Target: Group-specific protein, from *Bacillus*, MNLNEELKTILRCKKLLSEAYSVGGGEEIEFIRNGLKYMYFAITSPYNETRYFRIDNWWDTYQLEGKKWLYSMTI
Starting binder, a minibinder of 80 residues: DPPWFAADPDDELDDAVANLLSMIAFVESEIIDLIAEIIAQGGNPDEETAEELELLYDILALEERRLGEALAERARRRRQ

Here is the predicted structure of the unmutated complex.
Amino acid sequence: MNLNEELKTILRCKKLLSEAYSVGGGEEIEFIRNGLKYMYFAITSPYNETRYFRIDNWWDTYQLEGKKWLYSMTI
Amino acid sequence: DPPWFAADPDDELDDAVANLLSMIAFVESEIIDLIAEIIAQGGNPDEETAEELELLYDILALEERRLGEALAERARRRRQ
């Protein structure tokens, strides 16, 4: 995947995550990295704990809870 | 009872700093455990384990950046 297509995918994932997790004022979605099977994102807040997500090729999202990535929803 | 009226922002900022410190300690512990496991297995992690380690370092860097931002804001408020 070229860099332009990767950027488009990242922006689409941010939009979908924003809608799915009701990202509010003051919160931001940050792309962390591409992995072998997943793209990794964070939802940051000035006052709340950062939430970490990964998204696979089937658009399933998983949220990091403790040591485990738990399925949350398909976007 | 709106949250933004409910408490002194300084109290919320102090809570955020404490939570960031707690998360940093947790992630550091996970990194140490993963490195120890890699060493116990001969020091040659597969790609998935290497990715997990890289991700933990990325998470640590993000949490440390947020801690720096929170501490800077707390210092700013204390000068006012």

Nothing here was measured in a lab: the structures, and the verdict on every mutation, are computed predictions.

The first round combined three mutations in the binder: A16V, E51L and L62Q. A16, on helix 1, packed against target Y47. E51, on helix 2, lay over target G35 and L36 and hydrogen-bonded to the L36 backbone and to Y40. L62, further along helix 2, sat against target T44 and Y52. By the model, the triple mutant was far less likely to bind, and the starting design stayed the current lead. The binder no longer settled in a trustworthy position, so there were no new contacts to read. A likely contributor is that leucine at 51 cannot make the hydrogen bonds that glutamate made.

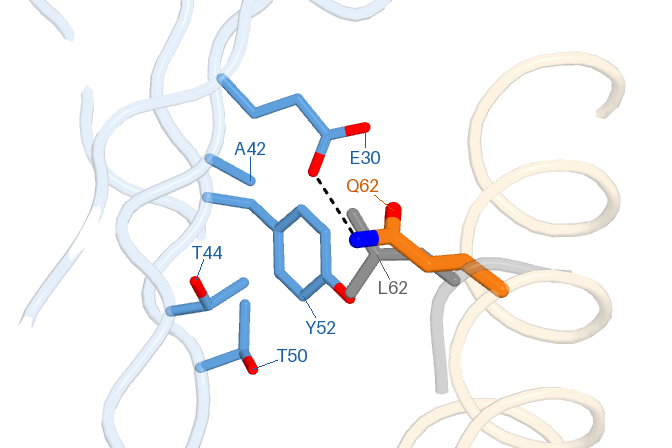
Binder L62Q, with the old side chain in gray, the new one in orange and target residues including T44 and Y52 in blue. In every panel, a dashed line is a polar contact in that particular model; the text follows the consensus of the predictions, so the two can differ.

The next round tried E12D, E51N and D58E. E12, on helix 1, had no lasting contact with the target. E51 was the same hydrogen-bonding residue as before, and D58, on helix 2, packed on target I32 and formed a salt bridge with target R33. The combination was predicted to be strongly deleterious, and the lead was unchanged. Again the model could not place the binder reliably. Asparagine at 51 is polar but shorter and uncharged, which may make it a poor stand-in for glutamate; the cost of D58E cannot be separated out.

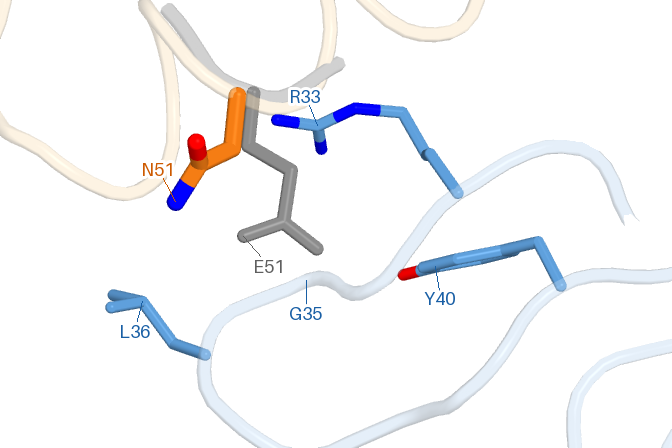
Binder E51N beside target residues R33, G35, L36 and Y40.

F26M, L55M and R66E came next. F26, on helix 1, packed on target G66. L55, on helix 2, covered target R33, Y40 and W69, while R66, near the end of that helix, rested on target T44. The modelled interaction became much weaker, and the lead stood. No dependable arrangement emerged to show what the new side chains did. One plausible problem is R66E, which puts a negative charge near target E28 and E30.

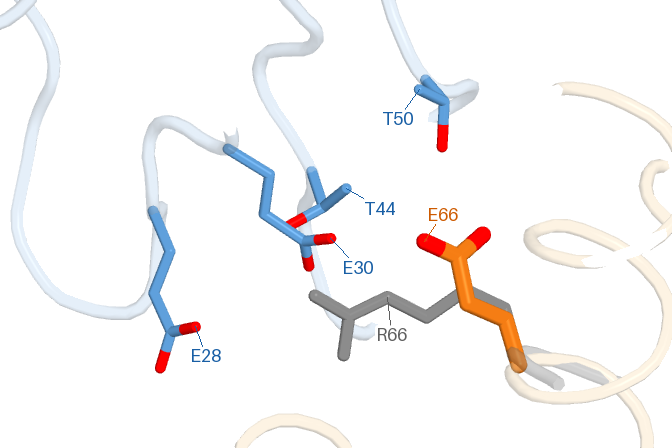
Binder R66E, laid onto the earlier design's pose, near target residues E28, E30, T44 and T50.

Another round changed F26H, E51I and E63R. F26 still packed on target G66, E51 still held the L36 backbone and Y40, and E63, on helix 2, hydrogen-bonded to target Y52. This was a far poorer predicted binder than the lead, which was kept. The model gave no reliable contacts for the three replacements. Isoleucine, like leucine, lacks the polar group that E51 used, a probable part of the loss, though the other two mutations may have added to it.

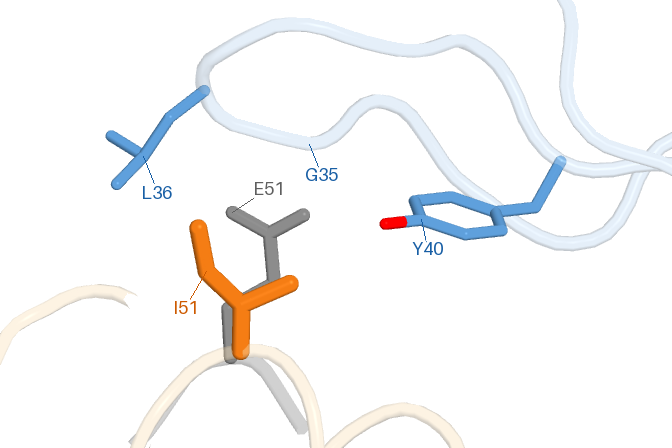
Binder E51I, laid onto the earlier design's pose, facing target residues G35, L36 and Y40.

Attention then moved to the loop before helix 1, with D1S, A7P and D8L. None of the three original residues had a steady contact with the target. Together the mutations were predicted to be beneficial, and this design became the current lead. L8 now packed on target P46 and Y47, while S1 only grazed E28 and P7 only grazed Y47. Nearby, binder W4 gained contacts with target E27, E28 and T44, although L62 lost its contact with Y52. Swapping a charged residue for a greasy one beside a proline and a tyrosine probably helped, but the three mutations were not tested apart.

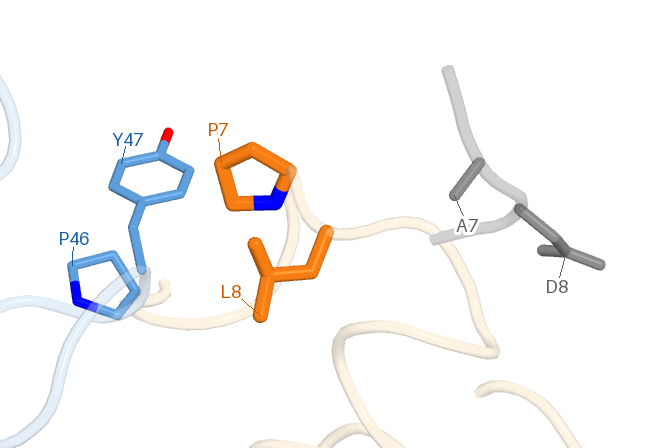
Binder D8L and A7P by target residues P46 and Y47, with the old binder laid onto the new pose.

On that lead, F5L, D58L and L62R were tried. F5, in the same loop, packed on target P46; D58 kept its contact with I32 and its salt bridge with R33; L62 now packed on T44 alone. By the model, the new version was much less likely to bind, so it was dropped. Its placement on the target was too uncertain to give contacts. D58L removes the charge that paired with R33, a reasonable suspect, but the other two mutations also disturbed residues in use.

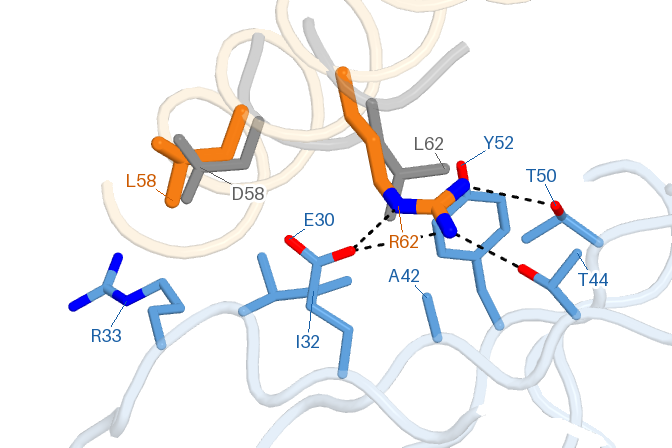
Binder L62R and D58L among target residues including I32, R33, T44 and Y52.

F5V, E54D and E63I followed. F5 touched target P46, E54 on helix 2 formed a salt bridge with target R33, and E63 hydrogen-bonded to target Y52. The prediction was sharply deleterious, and the lead held. With no settled pose, the fate of each contact is unknown. Aspartate keeps the charge of E54 but is shorter, and isoleucine at 63 cannot hydrogen-bond through its side chain; either could have contributed.

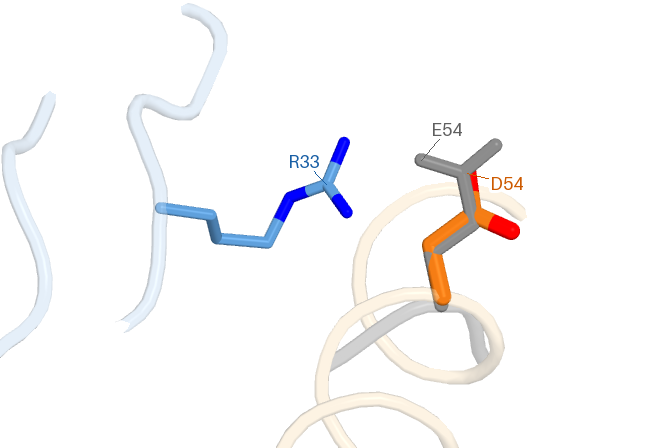
Binder E54D facing target residue R33.

The following round paired L55F with D58A and R66E. L55 packed on target R33, Y40 and W69, and D58 bridged to R33. R66, in the current lead, made salt bridges with target E28 and E30 and a hydrogen bond to T44. The result was a far weaker modelled interaction, and nothing was carried forward. The binder's position was again unresolved. Reversing the charge at 66 would set it against two target glutamates, which likely hurt, so this round says little about L55F itself.

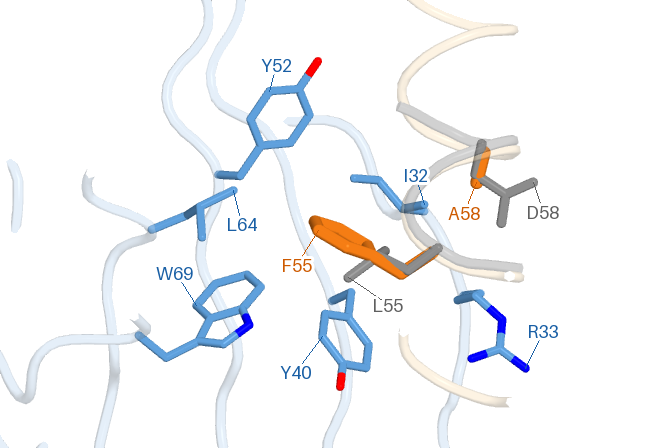
Binder L55F and D58A around target residues I32, R33, Y40, Y52, L64 and W69.

E51Q, I59M and R65G were next. E51 packed on target G35 and hydrogen-bonded to the L36 backbone and Y40; I59, on helix 2, packed on target Y52; R65, also on helix 2, formed a salt bridge with target E30. The design was predicted to bind far less well, and the lead remained. This time the contacts could be read. Q51 only packed on L36, with both hydrogen bonds gone, M59 kept Y52, and G65 touched nothing steadily. R66 also gave up its salt bridges and its bond to T44 for a hydrogen bond to the S45 backbone. The lost polar and charged contacts plausibly explain the drop.

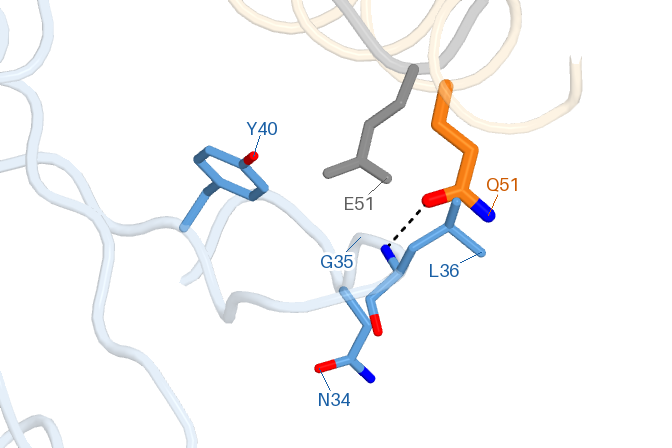
Binder E51Q near target residues N34, G35, L36 and Y40.

Then came E47I, E51S and D58E. E47, on helix 2, only brushed target L36, whereas E51 and D58 held their familiar partners: G35, the L36 backbone and Y40 for one, I32 and R33 for the other. This was a much poorer predicted binder, and the lead did not change. No reliable contacts survived for comparison. Serine is small and uncharged, so it probably cannot replace what E51 did, while the effect of D58E remains hidden behind it.

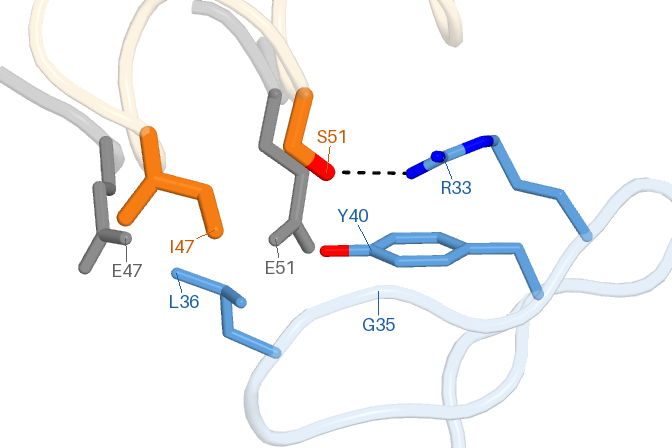
Binder E51S and E47I by target residues R33, G35, L36 and Y40.

E12Q, L55F and I59M formed another set. E12 had no steady target contact, L55 packed on R33, Y40 and W69, and I59 packed on Y52. The model called this combination more likely to bind, and it replaced the current lead. F55 now packed on target I32, Y40, Y52, L64 and W69, while M59 touched L64 as well as Y52. Q12 still touched nothing steadily. A larger aromatic side chain at 55 probably fills this greasy, aromatic patch better, though M59 arrived with it and may share the credit.

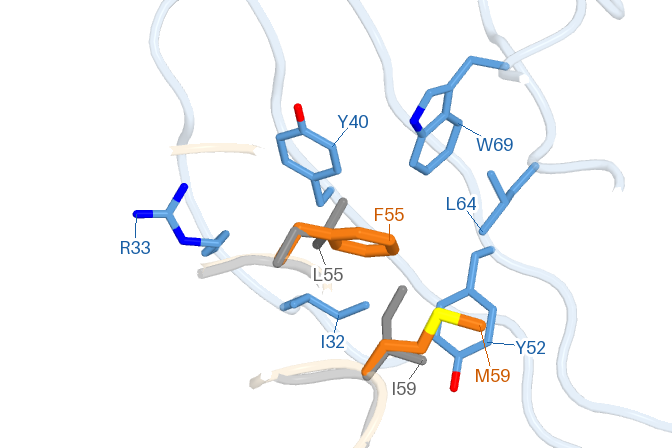
Binder L55F and I59M against target residues I32, R33, Y40, Y52, L64 and W69.

From this lead, E51D, E54R and D58A altered three acids on helix 2. E51 packed on target G35 and Y40 and hydrogen-bonded to Y40 and the L36 backbone; E54 and D58 each formed a salt bridge with target R33. The set was predicted to be plainly, though not drastically, deleterious, and was not kept. D51 held the L36 backbone and gained a salt bridge with R33 but lost Y40. R54 lay against R33, and A58 hardly reached I32 or R33. Placing one positive charge beside another is a likely cost, even with D51's new salt bridge.

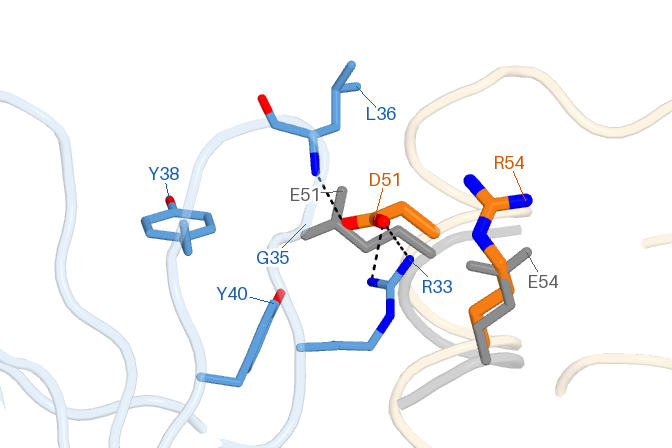
Binder E51D and E54R around target residues R33, G35, L36, Y38 and Y40.

L8W, L62Y and E63Y enlarged three side chains. L8 packed on target P46 and Y47, L62 on T44 and Y52, and E63 hydrogen-bonded to Y52. By the model, binding became far less likely, and the lead stayed. The enlarged residues had no dependable placement. Crowding is possible where L62 and E63 meet the same target tyrosine, but the contacts do not settle it.

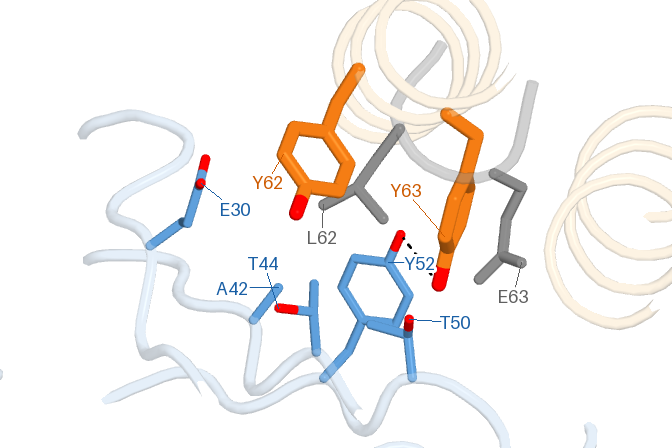
Binder L62Y and E63Y near target residues E30, A42, T44, T50 and Y52.

F26Y, D58K and R65K were combined next. F26 packed on target G66, D58 packed on I32 and bridged to R33, and R65 bridged to E30. The modelled interaction weakened greatly, leaving the lead in place. Y26 hydrogen-bonded to the G66 backbone, and K58 still packed on I32 and R33, but K65 barely met E30. Lysine at 58 sets a positive charge against R33 where there had been an attractive pair, the likeliest fault visible here.

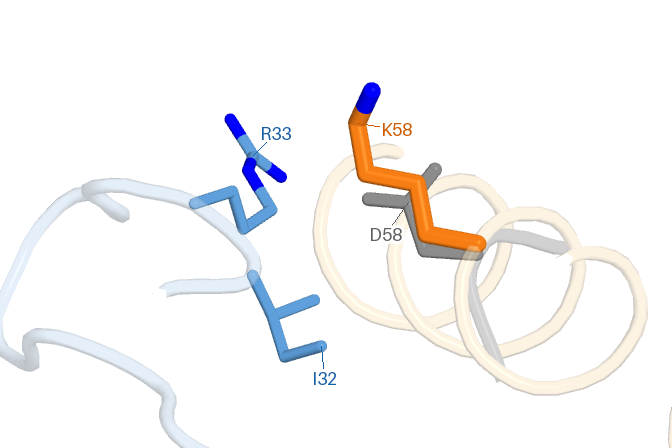
Binder D58K beside target residues I32 and R33.

The round after that held E51Y, M59Q and R65T. E51 kept its hydrogen bonds to target Y40 and the L36 backbone, M59 packed on Y52 and L64, and R65 bridged to E30. The prediction was heavily deleterious, and the lead was retained. The model lost a credible pose. Threonine at 65 cannot carry the positive charge that paired with E30, and the other two mutations also changed residues in contact, so blame cannot be divided.

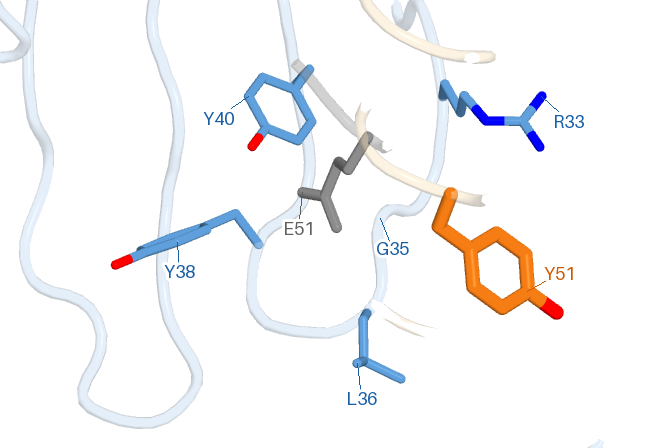
Binder E51Y among target residues R33, G35, L36, Y38 and Y40.

M23N, E47Y and R66K were then tested. M23, on helix 1, barely met target E49; E47 packed on target L36; R66 bridged to E28 and E30 and hydrogen-bonded to T44. This was a poorer predicted binder, by a clear but not extreme margin, and the lead survived. N23 and Y47 kept the same contacts as their predecessors. K66 packed on T44 without the salt bridges or hydrogen bond, and L62 lost T44. Positive charge alone apparently did not reproduce arginine's contacts.

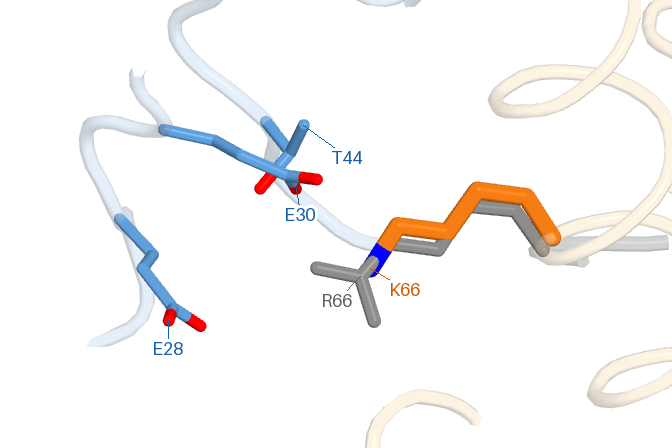
Binder R66K near target residues E28, E30 and T44.

L8F, E47M and R66Y made up the following round. L8 packed on target P46 and Y47, E47 on L36, and R66 again joined E28, E30 and T44. The combination was predicted to bind far less well and was set aside. F8 and M47 preserved the earlier contacts. Y66 packed on and hydrogen-bonded to T44, but being uncharged it had no salt bridge with either glutamate, a probable weakness. F5 also lost P46, and L62 lost T44.

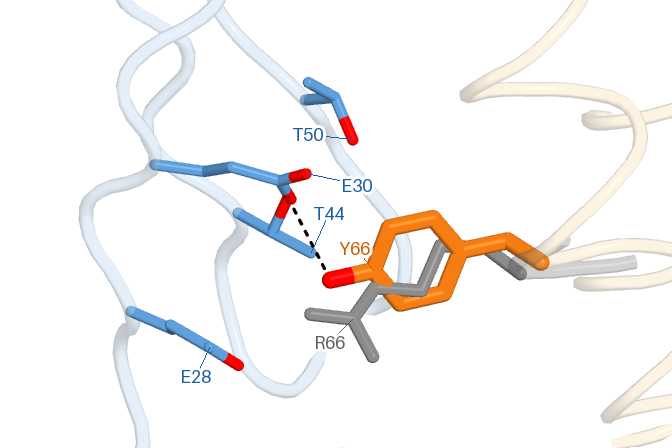
Binder R66Y by target residues E28, E30, T44 and T50.

F5S, F55M and E63D were tried together as well. F5 packed on target P46; F55 covered I32, Y40, Y52, L64 and W69; E63 hydrogen-bonded to Y52. The model judged this far less likely to bind, so the lead was not replaced. S5 had no steady contact, M55 lost L64 but kept the other four, and D63 kept its hydrogen bond. W4 lost E27, E28 and T44. Giving up aromatic surface at 5 and 55 probably contributed.

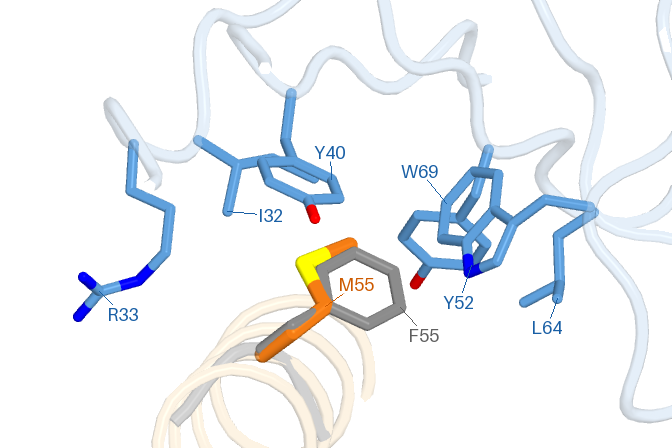
Binder F55M against target residues I32, R33, Y40, Y52, L64 and W69.

The best design overall was therefore the one carrying D1S, A7P and D8L together with E12Q, L55F and I59M. It was predicted to be a far better binder than the starting design.

Best design: SPPWFAPLPDDQLDDAVANLLSMIAFVESEIIDLIAEIIAQGGNPDEETAEELEFLYDMLALEERRLGEALAERARRRRQ

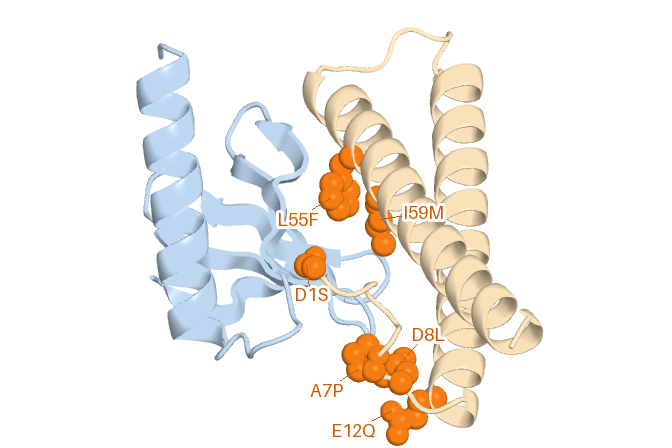
The whole final complex, with the target in pale blue, the binder in pale orange and the side chains that differ from the start as orange spheres.

For this target, the predictions favor a greasy center framed by well-matched charges. At binder position 55, a large aromatic suits the patch formed by target I32, Y40, Y52, L64 and W69, with methionine at 59 beside it on Y52 and L64. Those two gained favor together, so neither has been proven alone. In the loop, W4, F5 and L8 cover the target around P46. Every replacement tried at F5 fell in a losing round, as did larger aromatics at L8, so leucine there is the safer choice.

Around that center, charge matters. Target R33 favors acids at binder 54 and 58, and lysine or arginine facing it is best avoided. Target E28 and E30 favor arginine at 65 and 66; lysine made weaker contacts at both, and glutamate at 66 looks especially risky. Glutamate at 51 deserves the most protection: greasy, shorter and uncharged replacements all appeared in losing rounds, and none whose contacts could be read kept both of its hydrogen bonds. L62 and E63, next to target Y52, are also best left alone.

These mutations were tested in groups, so most single effects remain uncertain. A next design would do well to keep these contacts and change one position at a time.